# Mutating a minibinder against a flavodoxin family protein

The target is a flavodoxin family protein from Actinomycetota.

Target sequence: MRVLILYETRRGFTLTVARAIRDELQRRGILATTAPLRSVDDGTVVAADALIVGTWVKGAIVAGVGPALGVQEGIARLPSLEGKRAAVFCTCDVAPRNTLDVLAVWLRRRGAEVTVGETFKRRKSLRQVPRFVDVVLEAFARAQANA

Starting binder: GYEIEMFNDDTGYGYAVDTDTGDQANVAQEGNTVYLNAGDYDLELDLDKPDIISVYDDEDNEKEIPSSDIDSSFSKEEIFTALIDAYEEAKAAQ

The two are predicted to dock like this:
Amino acid sequence: MRVLILYETRRGFTLTVARAIRDELQRRGILATTAPLRSVDDGTVVAADALIVGTWVKGAIVAGVGPALGVQEGIARLPSLEGKRAAVFCTCDVAPRNTLDVLAVWLRRRGAEVTVGETFKRRKSLRQVPRFVDVVLEAFARAQANA
Amino acid sequence: GYEIEMFNDDTGYGYAVDTDTGDQANVAQEGNTVYLNAGDYDLELDLDKPDIISVYDDEDNEKEIPSSDIDSSFSKEEIFTALIDAYEEAKAAQ
């Protein structure tokens, strides 16, 4: 199984989460790579069996909270995701609101089977990444068995 | 002080923990940009211009601080250590 981790980062935190997920997958013997959502080439996306897509959370209490600007357009530019399993994550300081749900909707419109999602709050330990990877791999295996 | 708990030389990703406070500092590299996230600060280093470190606070205000110690001979882990030192100096100047 080849896993592609796509991210949109503001000051590097989403990138650090993406790299932590990649390193954990690789430690388990799974082929995993990271790429920026805005610049990933179509061939890399087509070759992936599964995607993990992450964004930082934009907005404030009085403004729209959701995926970072440009994420919707970045997902729309991807080749078809039919037949691909996906998981989502976001990074935030306080509250993600419905960011994971919005991200999942956009990926499903491209044909992906979005399975699970997780929020990573800034300043929290990344020691929880192995647990997220457990949940993701179990969900991906379940989705593959039902296909 | 901060001690590195995990570091991947291939990707430049790692984290360190302050043994007194338990606070975490994270580093990652993408292309020629190295990102450090620690405390209330985000630090950025452009490896094409390694004599200046950009420091962003929690309101996204930028300050530039000098770094004359970082050069092309530094390993990715040495860059991480240098960025931790820069963060600690920036924090102490508050």

Every structure, gain, loss and neutral result here is a computational estimate, not a measurement.

## Asn8→Glu/Asp42→Arg

In the starting binder, our first reference, Asn8 hydrogen-bonds to target Asp23, while Asp42 rests against target Arg11 and forms a salt bridge with Arg122. Should both mutations be made, recognition of the target is predicted to deteriorate sharply.

No reliable binding arrangement emerges. Charge repulsion is plausible at either site, since glutamate lands near an aspartate and arginine among arginines.

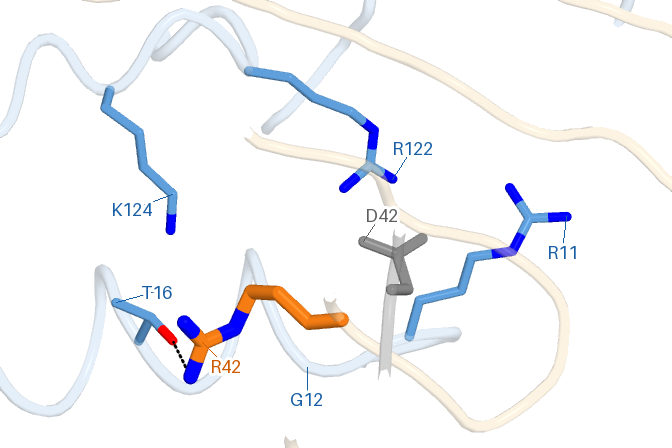
Asp42→Arg near target Arg11 and Arg122, with the old side chain gray, the new one orange and target residues blue. Throughout, dashed lines are the polar contacts of just the one model drawn; the discussion ignores those that don't recur across predictions.

## Gln24→Tyr

Gln24, on the binder's third strand, touches target Ser125. The model says tyrosine leaves the interface about as strong as before.

Tyr24 contacts target Lys124 and Ser125 and hydrogen-bonds to Arg127, while binder Tyr15 reaches target Leu126. Added contacts need not bring a gain, and the reference stays.

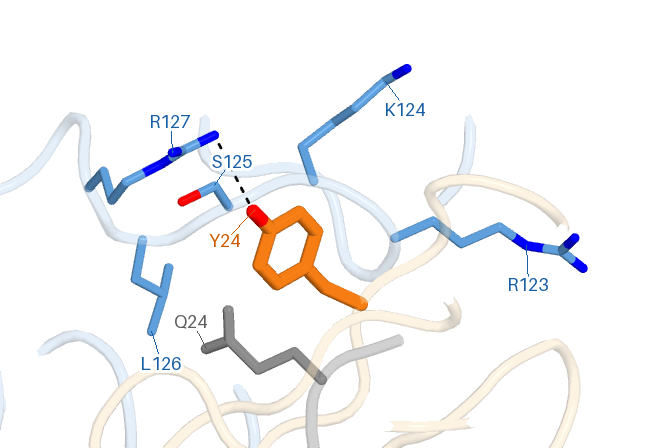
Gln24→Tyr beside target Lys124, Ser125 and Arg127.

## Asp60→Gln

Binder Asp60, on strand seven, forms salt bridges with target Arg10 and Arg11. When glutamine is introduced, predicted binding is essentially unchanged.

Gln60 lies against Arg10 and hydrogen-bonds to Arg11, which may compensate for the lost charge. The mutation is not kept.

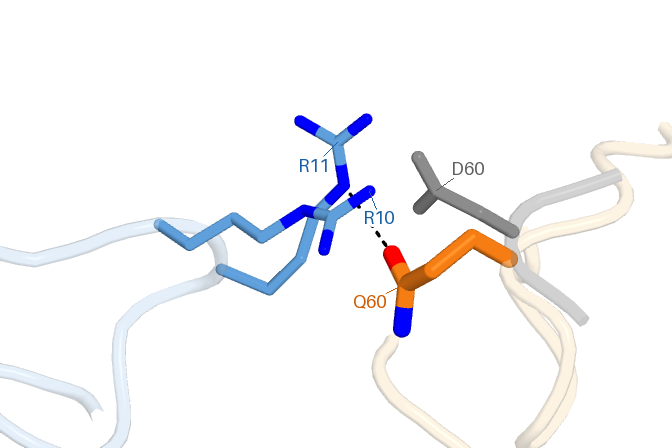
Asp60→Gln with target Arg10 and Arg11.

## Tyr41→Leu

Tyr41, on the binder's fifth strand, only grazes target Arg122. With leucine here, the modelled association is on par with the reference.

Leu41 hydrogen-bonds to Arg122 through its backbone, which suggests that the ring is dispensable. The reference nevertheless keeps Tyr41.

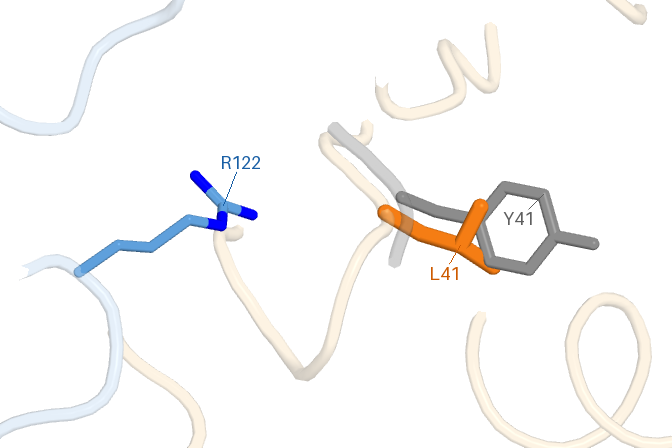
Tyr41→Leu next to target Arg122.

## Glu30→Leu/Asp60→Thr

Binder Glu30, on strand three, touches and hydrogen-bonds to target Tyr7, while Asp60 pairs with target Arg10 and Arg11. Should both be replaced, recognition is expected to deteriorate greatly.

The mutant has no dependable docked position and is dropped. Since position 60 tolerates glutamine, suspicion falls on the lost bond to Tyr7, although the shorter threonine could also hurt.

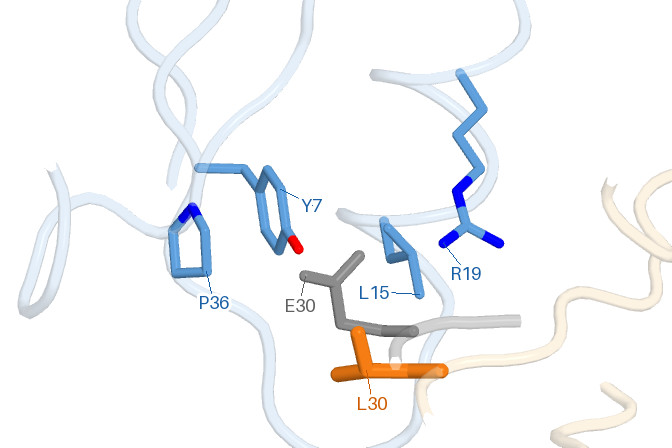
Glu30→Leu near target Tyr7 and Pro36.

## Val27→Thr/Phe74→Met

Binder Val27, on strand three, brushes target Thr16, and loop residue Phe74 makes no lasting target contact. The model says these mutations leave interface strength roughly intact.

Both positions remain peripheral, which probably explains the tolerance, although binder Tyr13 loses touch with target Leu126. Neither mutation is retained.

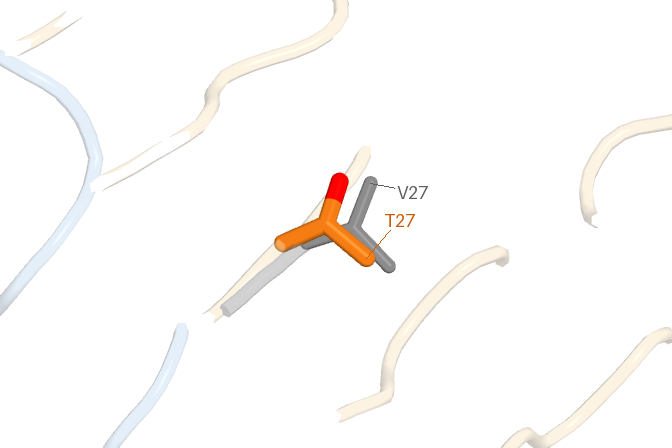
Val27→Thr, with no target residue close enough to draw.

## Tyr13→Phe/Asp42→Glu

Tyr13, on the binder's second strand, lies against the target's helical residues Thr16, Arg19, Ala20 and Leu126. Binder Asp42 pairs with target Arg122. When both mutations enter the reference, predicted binding is weakened.

The binder cannot be placed with confidence, and the pair is discarded. Removing a hydroxyl and lengthening an acid both look conservative, and this mutant cannot separate their effects.

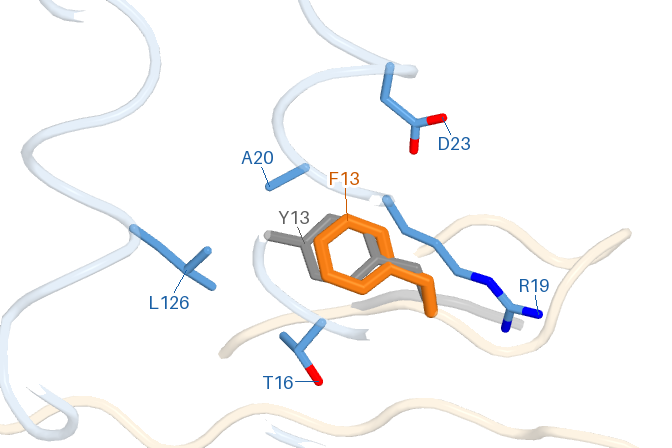
Tyr13→Phe among target Thr16, Arg19, Ala20 and Leu126.

## Val27→Phe

Binder Val27 has only glancing contact with target Thr16. For the binder carrying phenylalanine, the computed association roughly matches the reference.

Phe27 finds no steady partner, so its bulk seems to go unused. Binder Thr11 gains a hydrogen bond to target Arg22, while Tyr13 loses target Leu126. Valine stays.

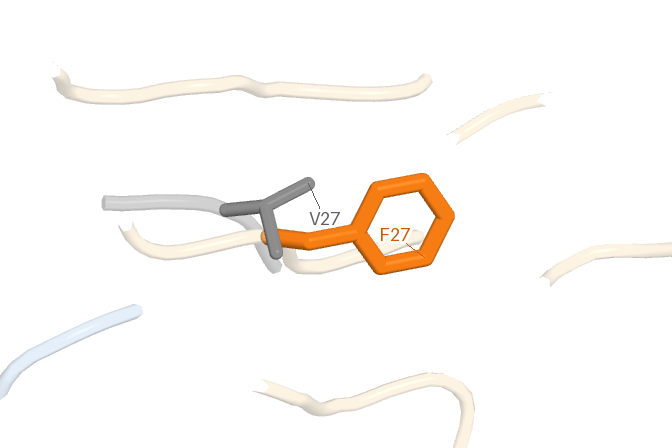
Val27→Phe, with no target residue within drawing distance.

## Ala28→Tyr/Tyr35→Asn

Binder Ala28, on strand three, sits against target Leu15 and Thr16. Tyr35, on strand four, covers target Arg11, Gly12 and Leu15. This mutant's predicted interaction loses much strength against the reference.

No convincing complex forms, and the pair is rejected. Tyrosine may crowd position 28, asparagine may leave the neighboring patch uncovered, or both.

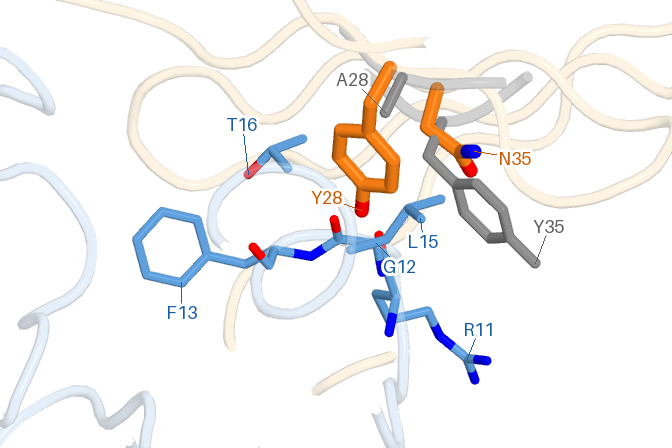
Ala28→Tyr/Tyr35→Asn laid onto the reference pose, near target Arg11, Gly12, Leu15 and Thr16.

## Tyr35→Trp/Asn37→Ala

Binder Tyr35 contacts target Arg11, Gly12 and Leu15. On the same strand, Asn37 touches target Phe13 and hydrogen-bonds to the backbone of Arg11. Should both change, recognition is predicted to fall steeply.

The binder's placement becomes uncertain, and neither mutation is kept. Alanine cannot supply asparagine's hydrogen bond and tryptophan may be too large, so either could be responsible.

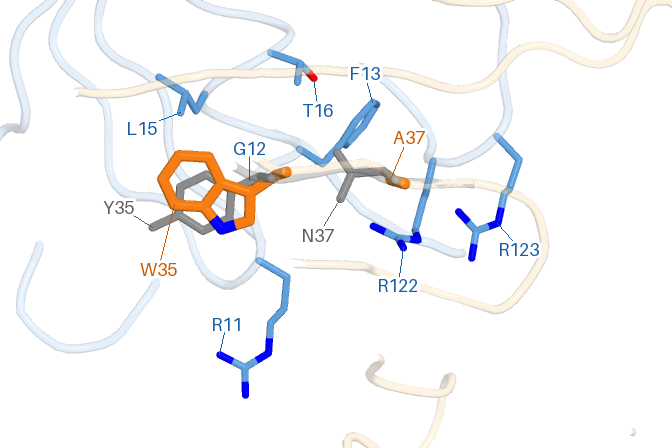
Tyr35→Trp/Asn37→Ala laid onto the reference pose, near target Arg11, Gly12, Phe13 and Leu15.

## Met6→Tyr/Gln24→Tyr

Met6, on the binder's first strand, scarcely reaches target Asp23, while Gln24 touches target Ser125. The model says the two tyrosines greatly strengthen the interface, and this mutant becomes the reference.

Tyr6 rests against Asp23 and hydrogen-bonds to it. Tyr24 contacts target Ser125 and Arg127, hydrogen-bonding to the latter, and binder Thr11 settles against target Arg19. Tyrosine's broad ring and hydroxyl plausibly suit these polar partners. Because Gln24→Tyr alone is neutral, the gain likely needs Tyr6, either by itself or together with Tyr24.

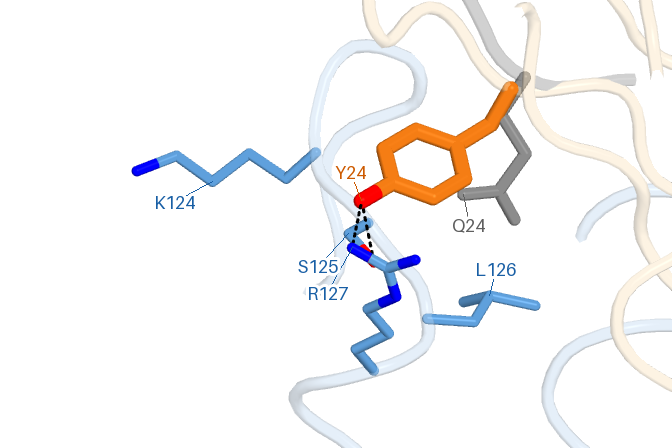
Gln24→Tyr alongside target Ser125, Leu126 and Arg127.

## Tyr6→Met/Tyr24→Glu

In the new reference, Tyr6 engages target Asp23, and Tyr24 engages target Ser125 and Arg127. With methionine and glutamate in their places, the predicted association is strongly disfavored.

Glu24 contacts the target from Arg123 to Arg127, with backbone hydrogen bonds and a salt bridge to Arg127. However, Met6 has no steady contact, and binder Thr11 and Glu30 lose their packing against target Arg19 and Tyr7, respectively. These losses may outweigh the local gains. Both tyrosines stay.

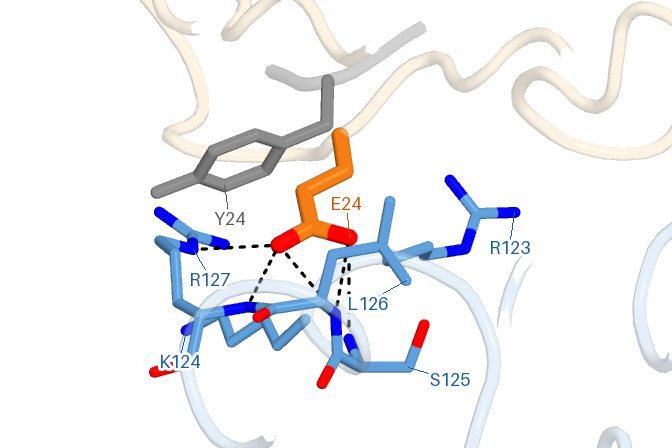
Tyr24→Glu beside the target stretch from Arg123 to Arg127.

## Tyr13→Leu

Binder Tyr13 now touches target Thr16, Arg19 and Ala20. The leucine mutant's computed interaction loses strength against the reference, so it is set aside.

Leu13 keeps those partners, and new contacts form elsewhere with target Arg123 and Arg127. Yet binder Tyr6 loses its packing against target Asp23, and Thr11 disengages from target Arg19. A branched side chain may seat the binder on this helix less well than a flat ring.

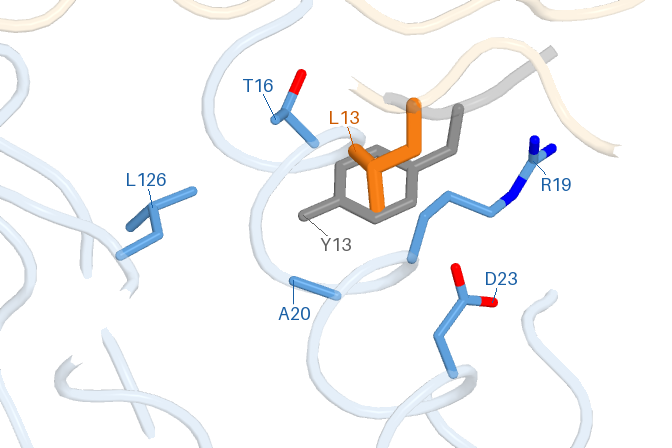
Tyr13→Leu facing target Thr16, Arg19 and Ala20.

## Tyr13→Thr/Ala28→Phe

Binder Tyr13 meets target Thr16, Arg19 and Ala20, and Ala28 meets target Leu15 and Thr16. Should both mutations be made, recognition is expected to deteriorate severely.

No trustworthy pose results, and the reference stands. Both mutants with a ring at position 28 fare badly, hinting at crowding, but each also removes a contacting tyrosine.

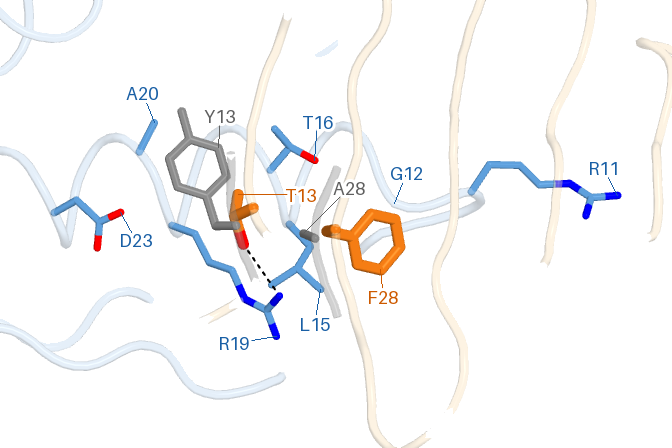
Tyr13→Thr/Ala28→Phe with target Leu15, Thr16, Arg19 and Ala20.

## Tyr13→Phe

This mutation removes only the hydroxyl from binder Tyr13, which lies over target Thr16, Arg19 and Ala20. When it is introduced, predicted binding is improved, and the mutant becomes the reference.

Phe13 keeps those contacts and adds target Leu126, although binder Thr11 lets go of target Arg19. A nonpolar ring may better suit the surface around Ala20 and Leu126. The earlier loss with Tyr13→Phe/Asp42→Glu may therefore stem from Glu42, though that mutant also lacks Tyr6 and Tyr24.

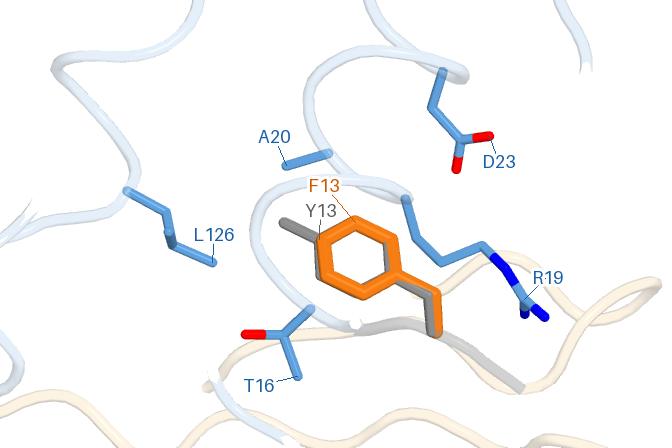
Tyr13→Phe with target Thr16, Arg19, Ala20 and Leu126.

## Glu30→Leu/Gly39→Glu

Binder Glu30 hydrogen-bonds to target Tyr7, and loop residue Gly39 skims target Arg122 and Arg123. The model says this pair greatly weakens the interface.

The mutant has no well-defined pose and is dropped. Glu30→Leu again accompanies a large loss, but replacing a flexible glycine could also strain the loop.

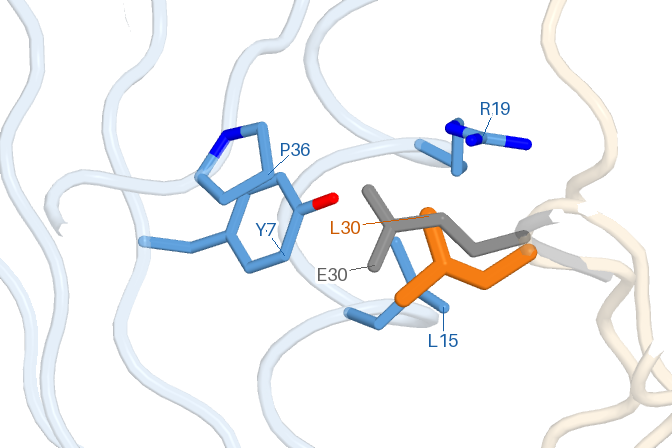
Glu30→Leu laid onto the reference pose, near target Tyr7 and Pro36.

## What the predictions favor

The best design carries Met6→Tyr/Tyr13→Phe/Gln24→Tyr. It is predicted to bind far better than the starting binder, with a confidently modelled interface.

Final binder: GYEIEYFNDDTGFGYAVDTDTGDYANVAQEGNTVYLNAGDYDLELDLDKPDIISVYDDEDNEKEIPSSDIDSSFSKEEIFTALIDAYEEAKAAQ

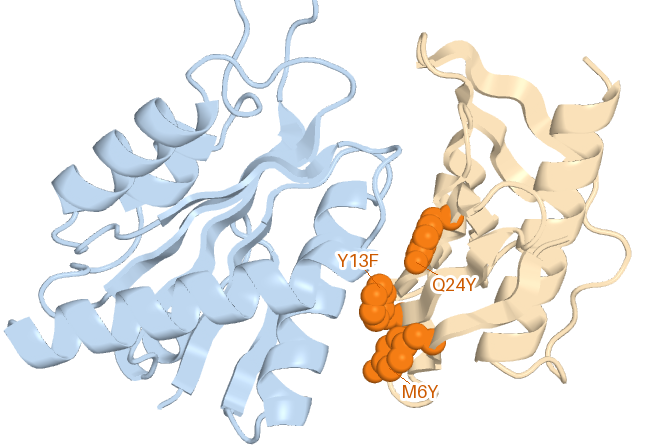
The final complex, with the target pale blue, the binder pale orange and side chains that differ from the start as orange spheres.

The predictions favor aromatic side chains on the binder's strands: tyrosine at 6 for target Asp23, accompanied by tyrosine at 24 for Ser125 and Arg127, and phenylalanine rather than leucine or tyrosine at 13 for the helix and Leu126.

Around these rings, the favored design meets target arginines with acids: binder Glu5 pairs with Arg127, Asp40 with Arg123, Asp42 with Arg122, Glu44 with Arg11, and Asp60 with Arg10 and Arg11. Position 60 also accepts glutamine, and the mutations tried at 27, 41 and 74 make little difference.

On the less certain evidence of paired mutations, the predictions also favor keeping binder Ala28 small, Tyr35 over target Arg11, Gly12 and Leu15, and Asn8, Glu30 and Asn37 available for hydrogen bonds. They argue against placing like charges opposite each other, lengthening Asp42, or adding contacts in one patch at the expense of another.